The target is an RNA-binding protein from unclassified Candidatus Aminicenantes.

Target sequence: MAYLIDGNNLTGYLFAPFLHNPESREWVVEILLIFQKIKKTKVIIVFDGPPQAELEEMAQSNDRLEVLFPPPGEKADKVIIDILANRTHKKNFWVITTDREIRTKARELGFKSLASAEFAQELKRVRKRHQRFLEHQKETITPTPLEIQHWVELFSQKKK

Starting binder sequence: DFDFYYLYKPFREAFKDLSPEEALDYFLKIAEKNRREFGGKSEAFRLFRRAAALFVYDFLFLKN

Folding the sequences together gives this model.
Amino acid sequence: MAYLIDGNNLTGYLFAPFLHNPESREWVVEILLIFQKIKKTKVIIVFDGPPQAELEEMAQSNDRLEVLFPPPGEKADKVIIDILANRTHKKNFWVITTDREIRTKARELGFKSLASAEFAQELKRVRKRHQRFLEHQKETITPTPLEIQHWVELFSQKKK
Amino acid sequence: DFDFYYLYKPFREAFKDLSPEEALDYFLKIAEKNRREFGGKSEAFRLFRRAAALFVYDFLFLKN
């Protein structure tokens, strides 16, 4: 199973109030890192340019997550369509976008697509599984003593 | 007891009177401070970035 995601479209759906925050794309990638780990699936997300080193760095340690940017002068939708045009295996490969032109071209090429809202329901289900997984694995996230103390100081200063 | 799971619940309670933008701004300040003190490879930085992402997502999209 693999997902090809229109990154600007999904970011706009999930984080509309924060689109002016440069970190909103990083938040999408963090959520997708959890999603691909729980689902054991490949995720390809394409953002409009220019390339962002932090986003590419987040993907480097994970073979199942790719972050792509178009060449200069091109848009993310062209990258998405080129990926579809060069792919021979159509099954178990979903295009995630609400862009009607991209969805129409995907259909013409024999690919299934989901709107961002439909994909967001799967993200919600996986987020709830992630929460249950953490409850079961009480000891899986253990910051160093120094990191814990630093966090406690900042949290306490924030008035609880 | 100070792991990400148990921190996340008290975080939501501590910030319940803040807007999502205000709470996020606070998370980003913590994440940036951790990046300066521990460098780009810091587990604390990665945990705080993920916490901010989950906090904003859960608050806006899951509606608690």
């Amino acid at each position: 199973m693999a997902y090809l995601i229109d990154g600007n479209n999904l970011t706009g759906y999930l984080f509309a109030p924060f689109l002016h925050n440069p970190e909103s794309r990083e938040w999408v990638v963090e959520i997708l890192l959890i999603f691909q780990k729980i689902k054991k699936t490949k995720v390809i997300i394409v953002f409009d340019g220019p390339p962002q080193a932090e986003l590419e760095e987040m993907a480097q340690s994970n073979d199942r997550l790719e972050v792509l940017f178009p060449p200069p002068g091109e848009k993310a939708d062209k990258v998405i369509i080129d990926i579809l045009a060069n792919r021979t295996h159509k099954k178990n490969f979903w295009v995630i976008t609400t862009d009607r032109e991209i969805r129409t071209k995907a259909r013409e090429l024999g690919f299934k697509s989901l709107a961002s809202a439909e994909f967001a329901q799967e993200l919600k289900r996986v987020r709830k599984r992630h929460q249950r997984f953490l409850e079961h694995q009480k000891e899986t996230i253990t910051p160093t003593p120094l990191e814990i103390q630093h966090w406690v100081e900042l949290f306490s200063q924030k008035k609880k | 007891d100070f792991d990400f799971y148990y921190l996340y619940k008290p975080f939501r309670e501590a910030f319940k009177d803040l807007s999502p933008e205000e709470a996020l701004d606070y998370f980003l300040k913590i994440a940036e401070k951790n990046r300066r003190e521990f460098g780009g490879k810091s587990e604390a930085f990665r945990l705080f970035r993920r916490a901010a992402a989950l906090f904003v997502y859960d608050f806006l999209f899951l509606k608690n």

All structures and effects reported here come from computer predictions of the interface, not from measurement.

## Variant 1

F2D/L24K/L60A is predicted to bind more weakly than the starting design, which remains the template for further mutation. In the template, binder L24 and L60 both contact target F18, with L60 also covering target F15 and P17, while binder F2 has no stable partner. Losing hydrophobic cover may be the cause, but the variant cannot be placed reliably on the target.

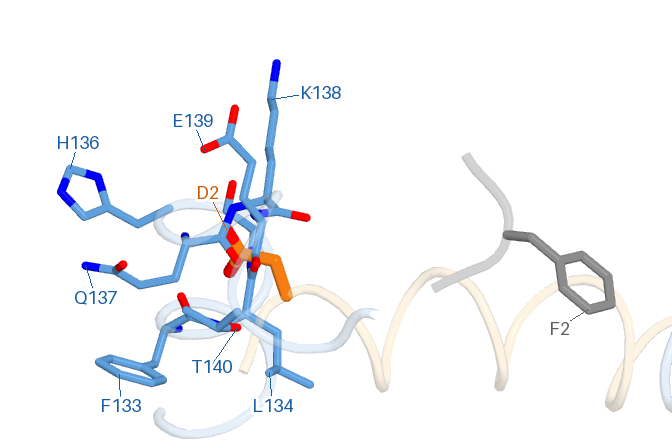
F2D overlaid on the template's pose near target L134 and E135, with the old side chain gray, the new one orange and target residues blue. Here and below, any dashes link polar atoms that lie close in one sampled model; the text counts only contacts that most of the models share.

## Variant 2

Y57F has a positive predicted effect and becomes the template. In binder helix 3, the tyrosine contacts target L14, F15, I31 and R127 and hydrogen-bonds to the K124 backbone. Phenylalanine instead lies against target I31, L123, K124 and R127. Without its hydroxyl, the ring probably fits better among these aliphatic side chains and the hydrocarbon stems of lysine and arginine.

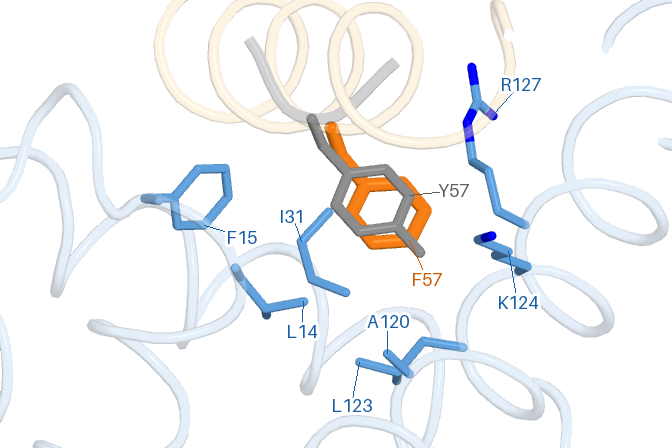
Y57F among target L14, F15, I31, L123, K124 and R127.

## Variant 3

K33R/A53V/D58N is predicted to bind much more weakly and is discarded. In the template, binder K33 touches target Q157, binder A53 sits against target W27 and E30, and binder D58 pairs with target R127 and Q131. Valine may crowd a tight site, and neutral asparagine cannot keep the salt bridge to R127. With no reliable pose, both explanations are tentative.

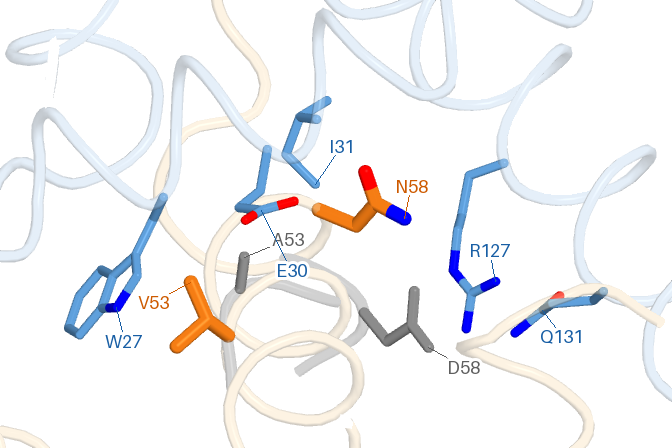
A53V and D58N overlaid on the template's pose, near target W27, E30, R127 and Q131.

## Variant 4

F2D/G40T is predicted to bind more tightly, and both mutations are carried forward. Binder position 2 gives up its contact with target I141, while T40 packs against and hydrogen-bonds to target E54, which glycine only grazes. The new polar contact may help, but the binder also shifts, and neither mutation can be credited alone.

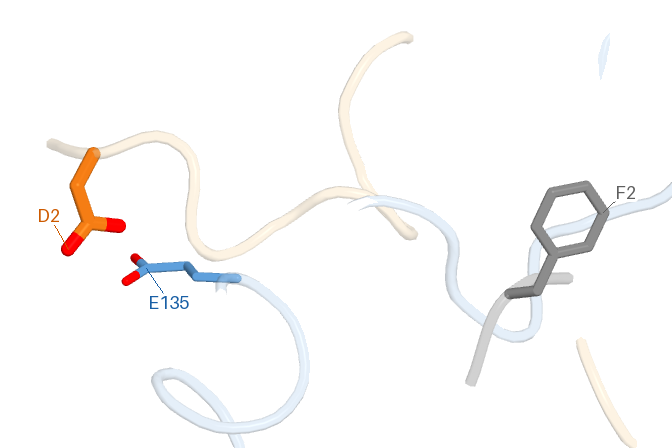
F2D near target E135, with the old binder overlaid on the new pose.

## Variant 5

I30L/F61M leaves predicted binding about the same, so the template stands. Binder position 30 loses its contacts with target W151 and L154 as the pose shifts. Binder M61 retains the phenylalanine's partners, target Y13, L14 and K124, and adds a backbone hydrogen bond to K124, suggesting that a flexible hydrophobic side chain can serve here.

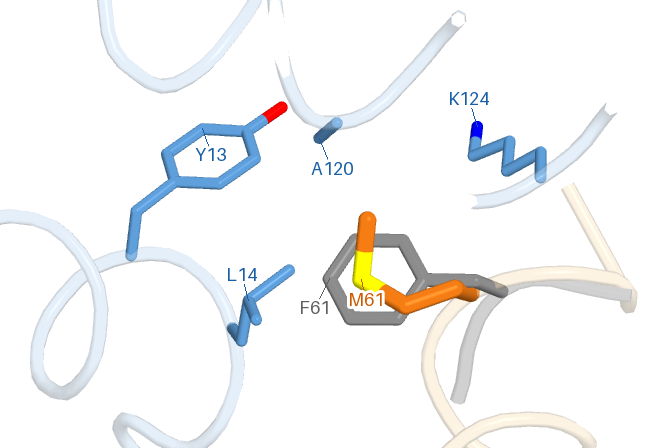
F61M beside target Y13, L14 and K124.

## Variant 6

For L24K alone, the predicted effect is negative, and leucine stays. The lysine still touches target F18 and adds packing and a backbone hydrogen bond at target P17, while the binder moves. The extra contacts bring no net benefit, perhaps because a charged group suits this nonpolar loop patch less well than leucine does.

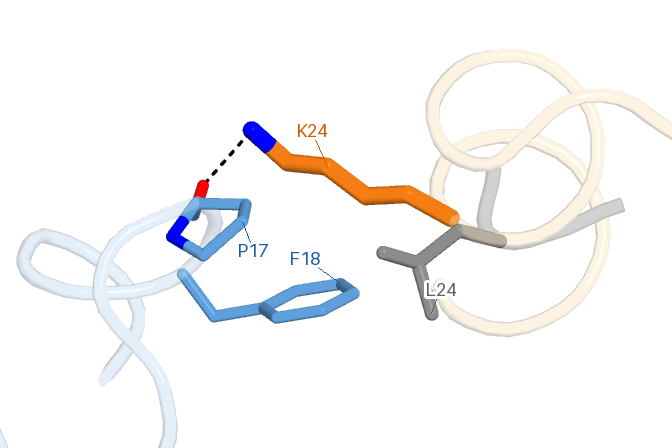
L24K beside target P17 and F18.

## Variant 7

R49H has a large negative predicted effect and is not kept. From helix 3, binder R49 forms salt bridges with target E26, E30 and E54 and rests against M58. Histidine hydrogen-bonds to target E26 and E30 but reaches neither E54 nor M58. Shorter and mostly neutral, it probably cannot balance this acidic cluster.

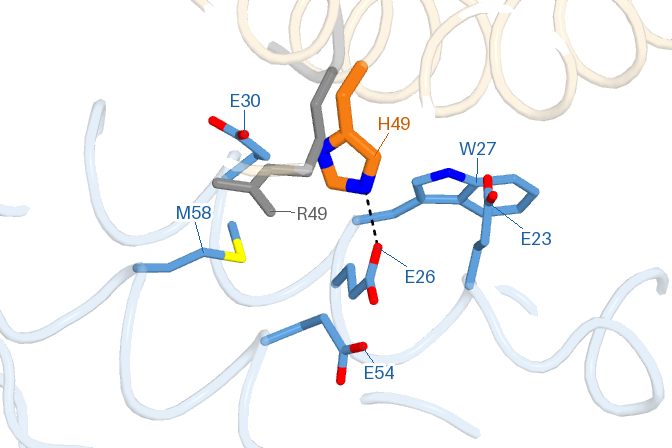
R49H among target E26, E30, E54 and M58.

## Variant 8

The reversion F57Y is predicted to bind more weakly, so the template keeps phenylalanine. Tyrosine regains target F15 and the hydrogen bond to the K124 backbone, but loses packing against target L14, L123 and K124. As in variant 2, nonpolar fit appears to be worth more here than the hydrogen bond.

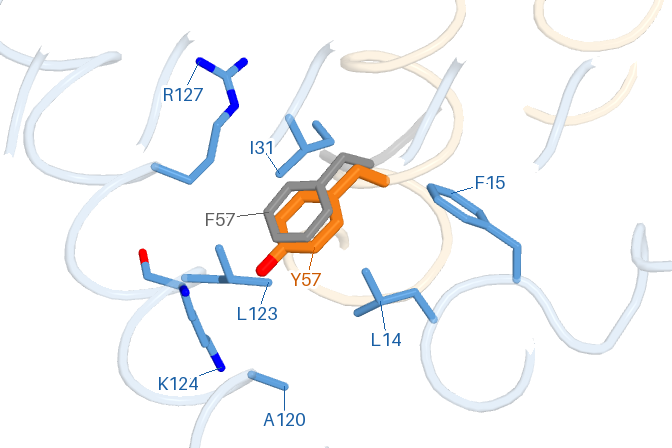
F57Y among target L14, F15, I31, L123, K124 and R127.

## Variant 9

With R49Q, the predicted effect is negative, and arginine is retained. Glutamine touches only target E26, and the salt bridges to the glutamate cluster disappear. This again points to a need for positive charge, although the contacts do not explain why histidine costs more.

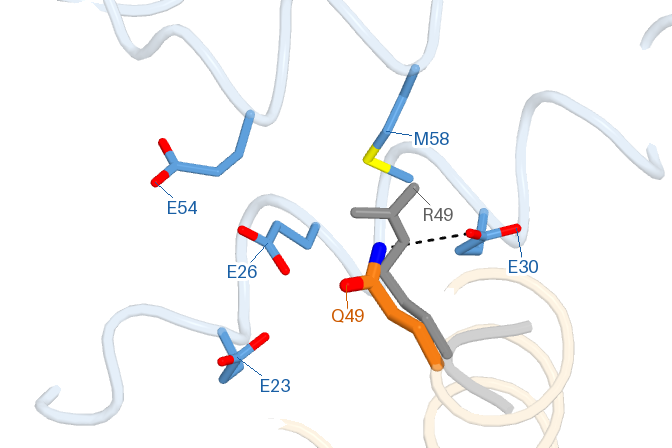
R49Q among target E26, E30, E54 and M58.

## Variant 10

P20F/K33E makes little predicted difference and is set aside. In binder helix 2, F20 reaches target F18, where proline has no stable contact, and neither residue at binder position 33 engages the target steadily. The added aromatic contact may be offset by other contacts lost as the pose shifts.

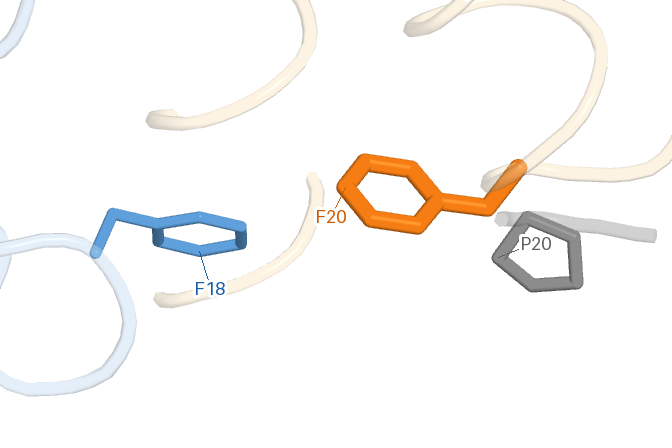
P20F beside target F18.

## Variant 11

P10A/R49A/F61M is predicted to bind more weakly and is dropped. Binder A10 only brushes target I148, against which proline packs. Binder A49 loses the salt bridges, and M61 keeps target L14 and K124 but not Y13. The lost charge is a likely contributor, given variants 7 and 9, though its share is not isolated.

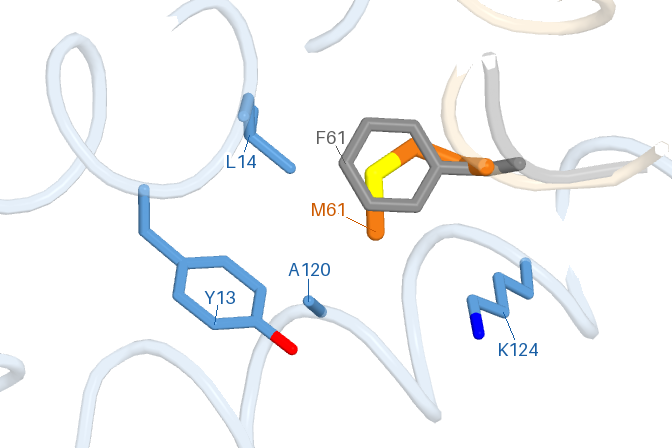
F61M near target Y13, L14 and K124.

## Variant 12

The predicted effect of A14K/Y26F/L47N is roughly neutral, and the template is unchanged. Binder positions 14 and 26 both stay against target F155, although F26 loses target K158. Binder N47 only skims target I141 and P143, where leucine packs. These lost contacts seem dispensable, unless the mutations offset one another.

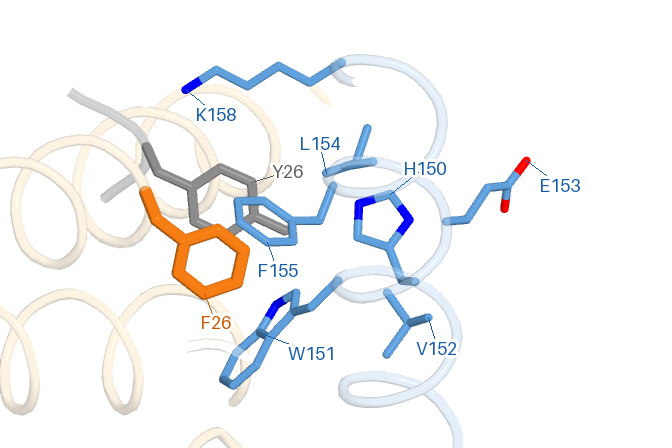
Y26F near target L154, F155 and K158.

## Variant 13

Y6F/E13L/F48L is predicted to bind about as tightly as the template and is not adopted. As the pose shifts, binder position 6 leaves target E135 and T140 for a glancing contact with W151. Binder position 48 moves from target W151 to F155, and binder position 13 stays off the interface. This aromatic target surface appears to accept more than one packing arrangement.

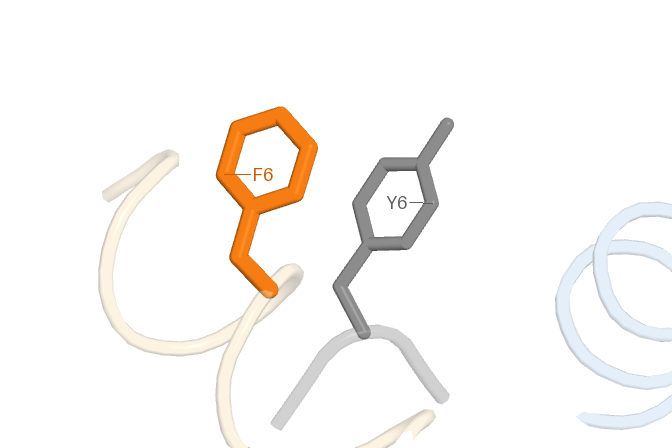
Y6F with the old binder overlaid on the new pose and no target residue close enough to draw.

## Variant 14

For L28V/R46E/L54F, the predicted effect is strongly negative, and the template stands. Binder position 28 trades target W27 for F18, and the bulkier binder F54 adds target I31 to leucine's partners, I34 and R127. Binder position 46 still only grazes target E30, but now shares its negative charge. Repulsion, crowding and lost packing are all plausible and cannot be separated.

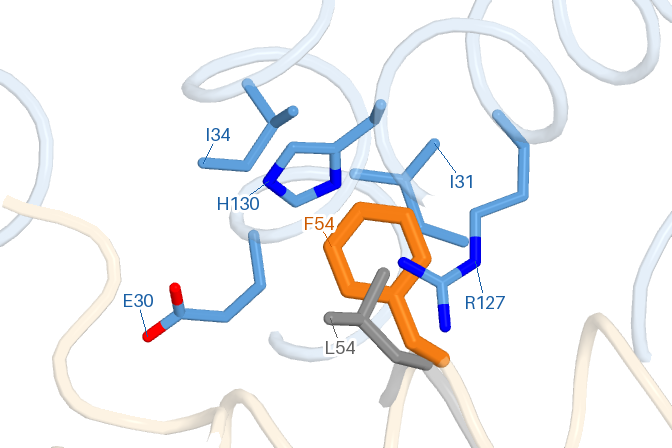
L54F among target I31, I34 and R127.

## Variant 15

D3G/A44D/N64R is predicted to bind more tightly and becomes the template. Binder position 44 moves from target E147 to W151, and the binder's terminal R64 gains a hydrogen bond to target Q131. Binder position 3 has no stable contact before or after. The pose also shifts, bringing binder F48 onto target F155, so the gain cannot be assigned to one mutation.

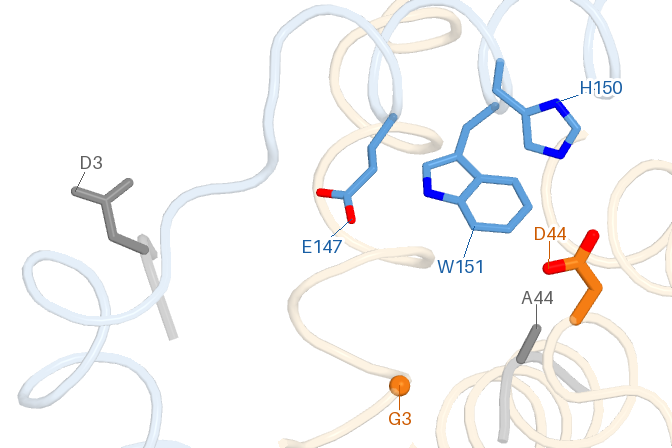
A44D and D3G, shown with target E147, H150 and W151.

## Variant 16

K33E alone has essentially no predicted effect, and lysine stays. Binder K33 hydrogen-bonds to target Q157 in this template, whereas glutamate finds no lasting partner. That bond seems to contribute little, consistent with the tolerance of the same charge reversal in variant 10.

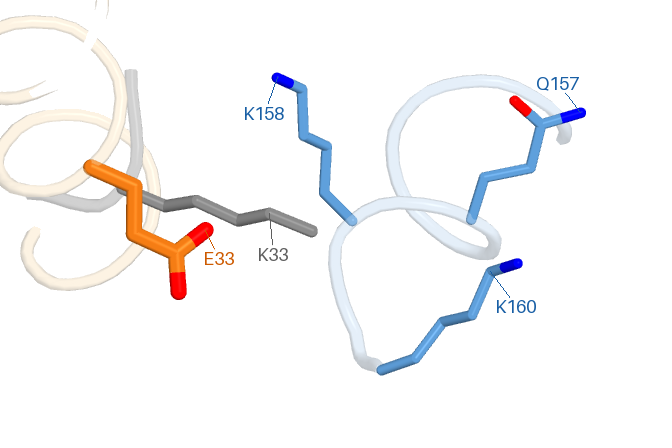
K33E near target Q157, K158 and K160.

## Variant 17

A14R/R35K/R64I has a positive predicted effect and is carried forward. Binder R14 packs against target V152, which alanine scarcely reaches, and hydrogen-bonds to target S156. Binder K35 keeps the salt bridge to target E23 but not E26. Binder I64 loses the bond to target Q131, and binder T40 releases target E54. The longer reach at position 14 may outweigh these losses, but it is not tested alone.

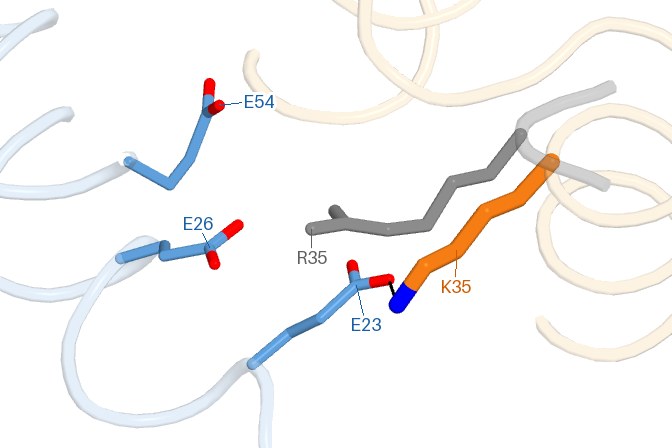
R35K near target E23, E26 and E54.

## Final design

Variant 17 is the best design overall and is predicted to bind much more tightly than the start, with a confidently modelled interface. It carries F2D/D3G/A14R/R35K/G40T/A44D/Y57F/N64I.

Final binder sequence: DDGFYYLYKPFRERFKDLSPEEALDYFLKIAEKNKREFGTKSEDFRLFRRAAALFVFDFLFLKI

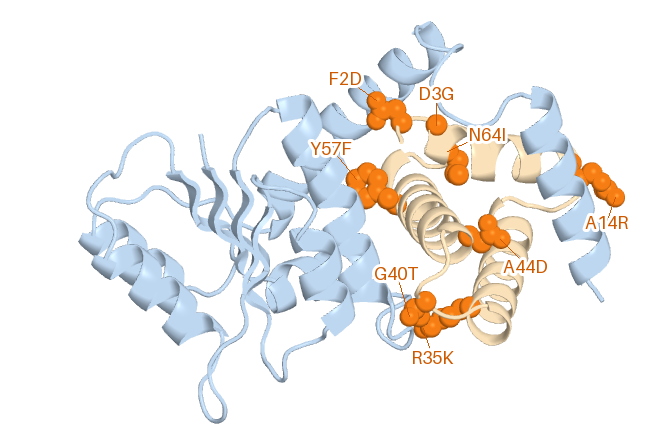
The final complex, with the target pale blue, the binder pale orange and side chains that differ from the start as orange spheres.

## What the target wants from a binder

The predictions favor an interface centered on binder helix 3, with the clearest evidence coming from single mutations. Binder position 49 favors arginine, long and positively charged, against target E26, E30 and E54. Binder position 57 favors phenylalanine against target I31, L123, K124 and R127. In helix 2, binder position 24 favors nonpolar leucine against target F18.

Combined mutations suggest, less firmly, keeping the binder's small A53 against target W27, its acidic D58 against target R127, and its leucines at 28, 54 and 60. Binder position 61 appears to accept phenylalanine or methionine. Target W151 and F155 take hydrophobic cover from binder residues such as L7, F11 and F48 in several arrangements, and binder R14 may add a useful bond to target S156 nearby.

The predictions disfavor removing the charge at binder position 49, adding a hydroxyl at 57 or placing lysine at 24, even when new hydrogen bonds form. Extra bulk at binder positions 53 and 54, a neutral residue at 58 and an acid at 46 are also suspect, though each appears only alongside other mutations.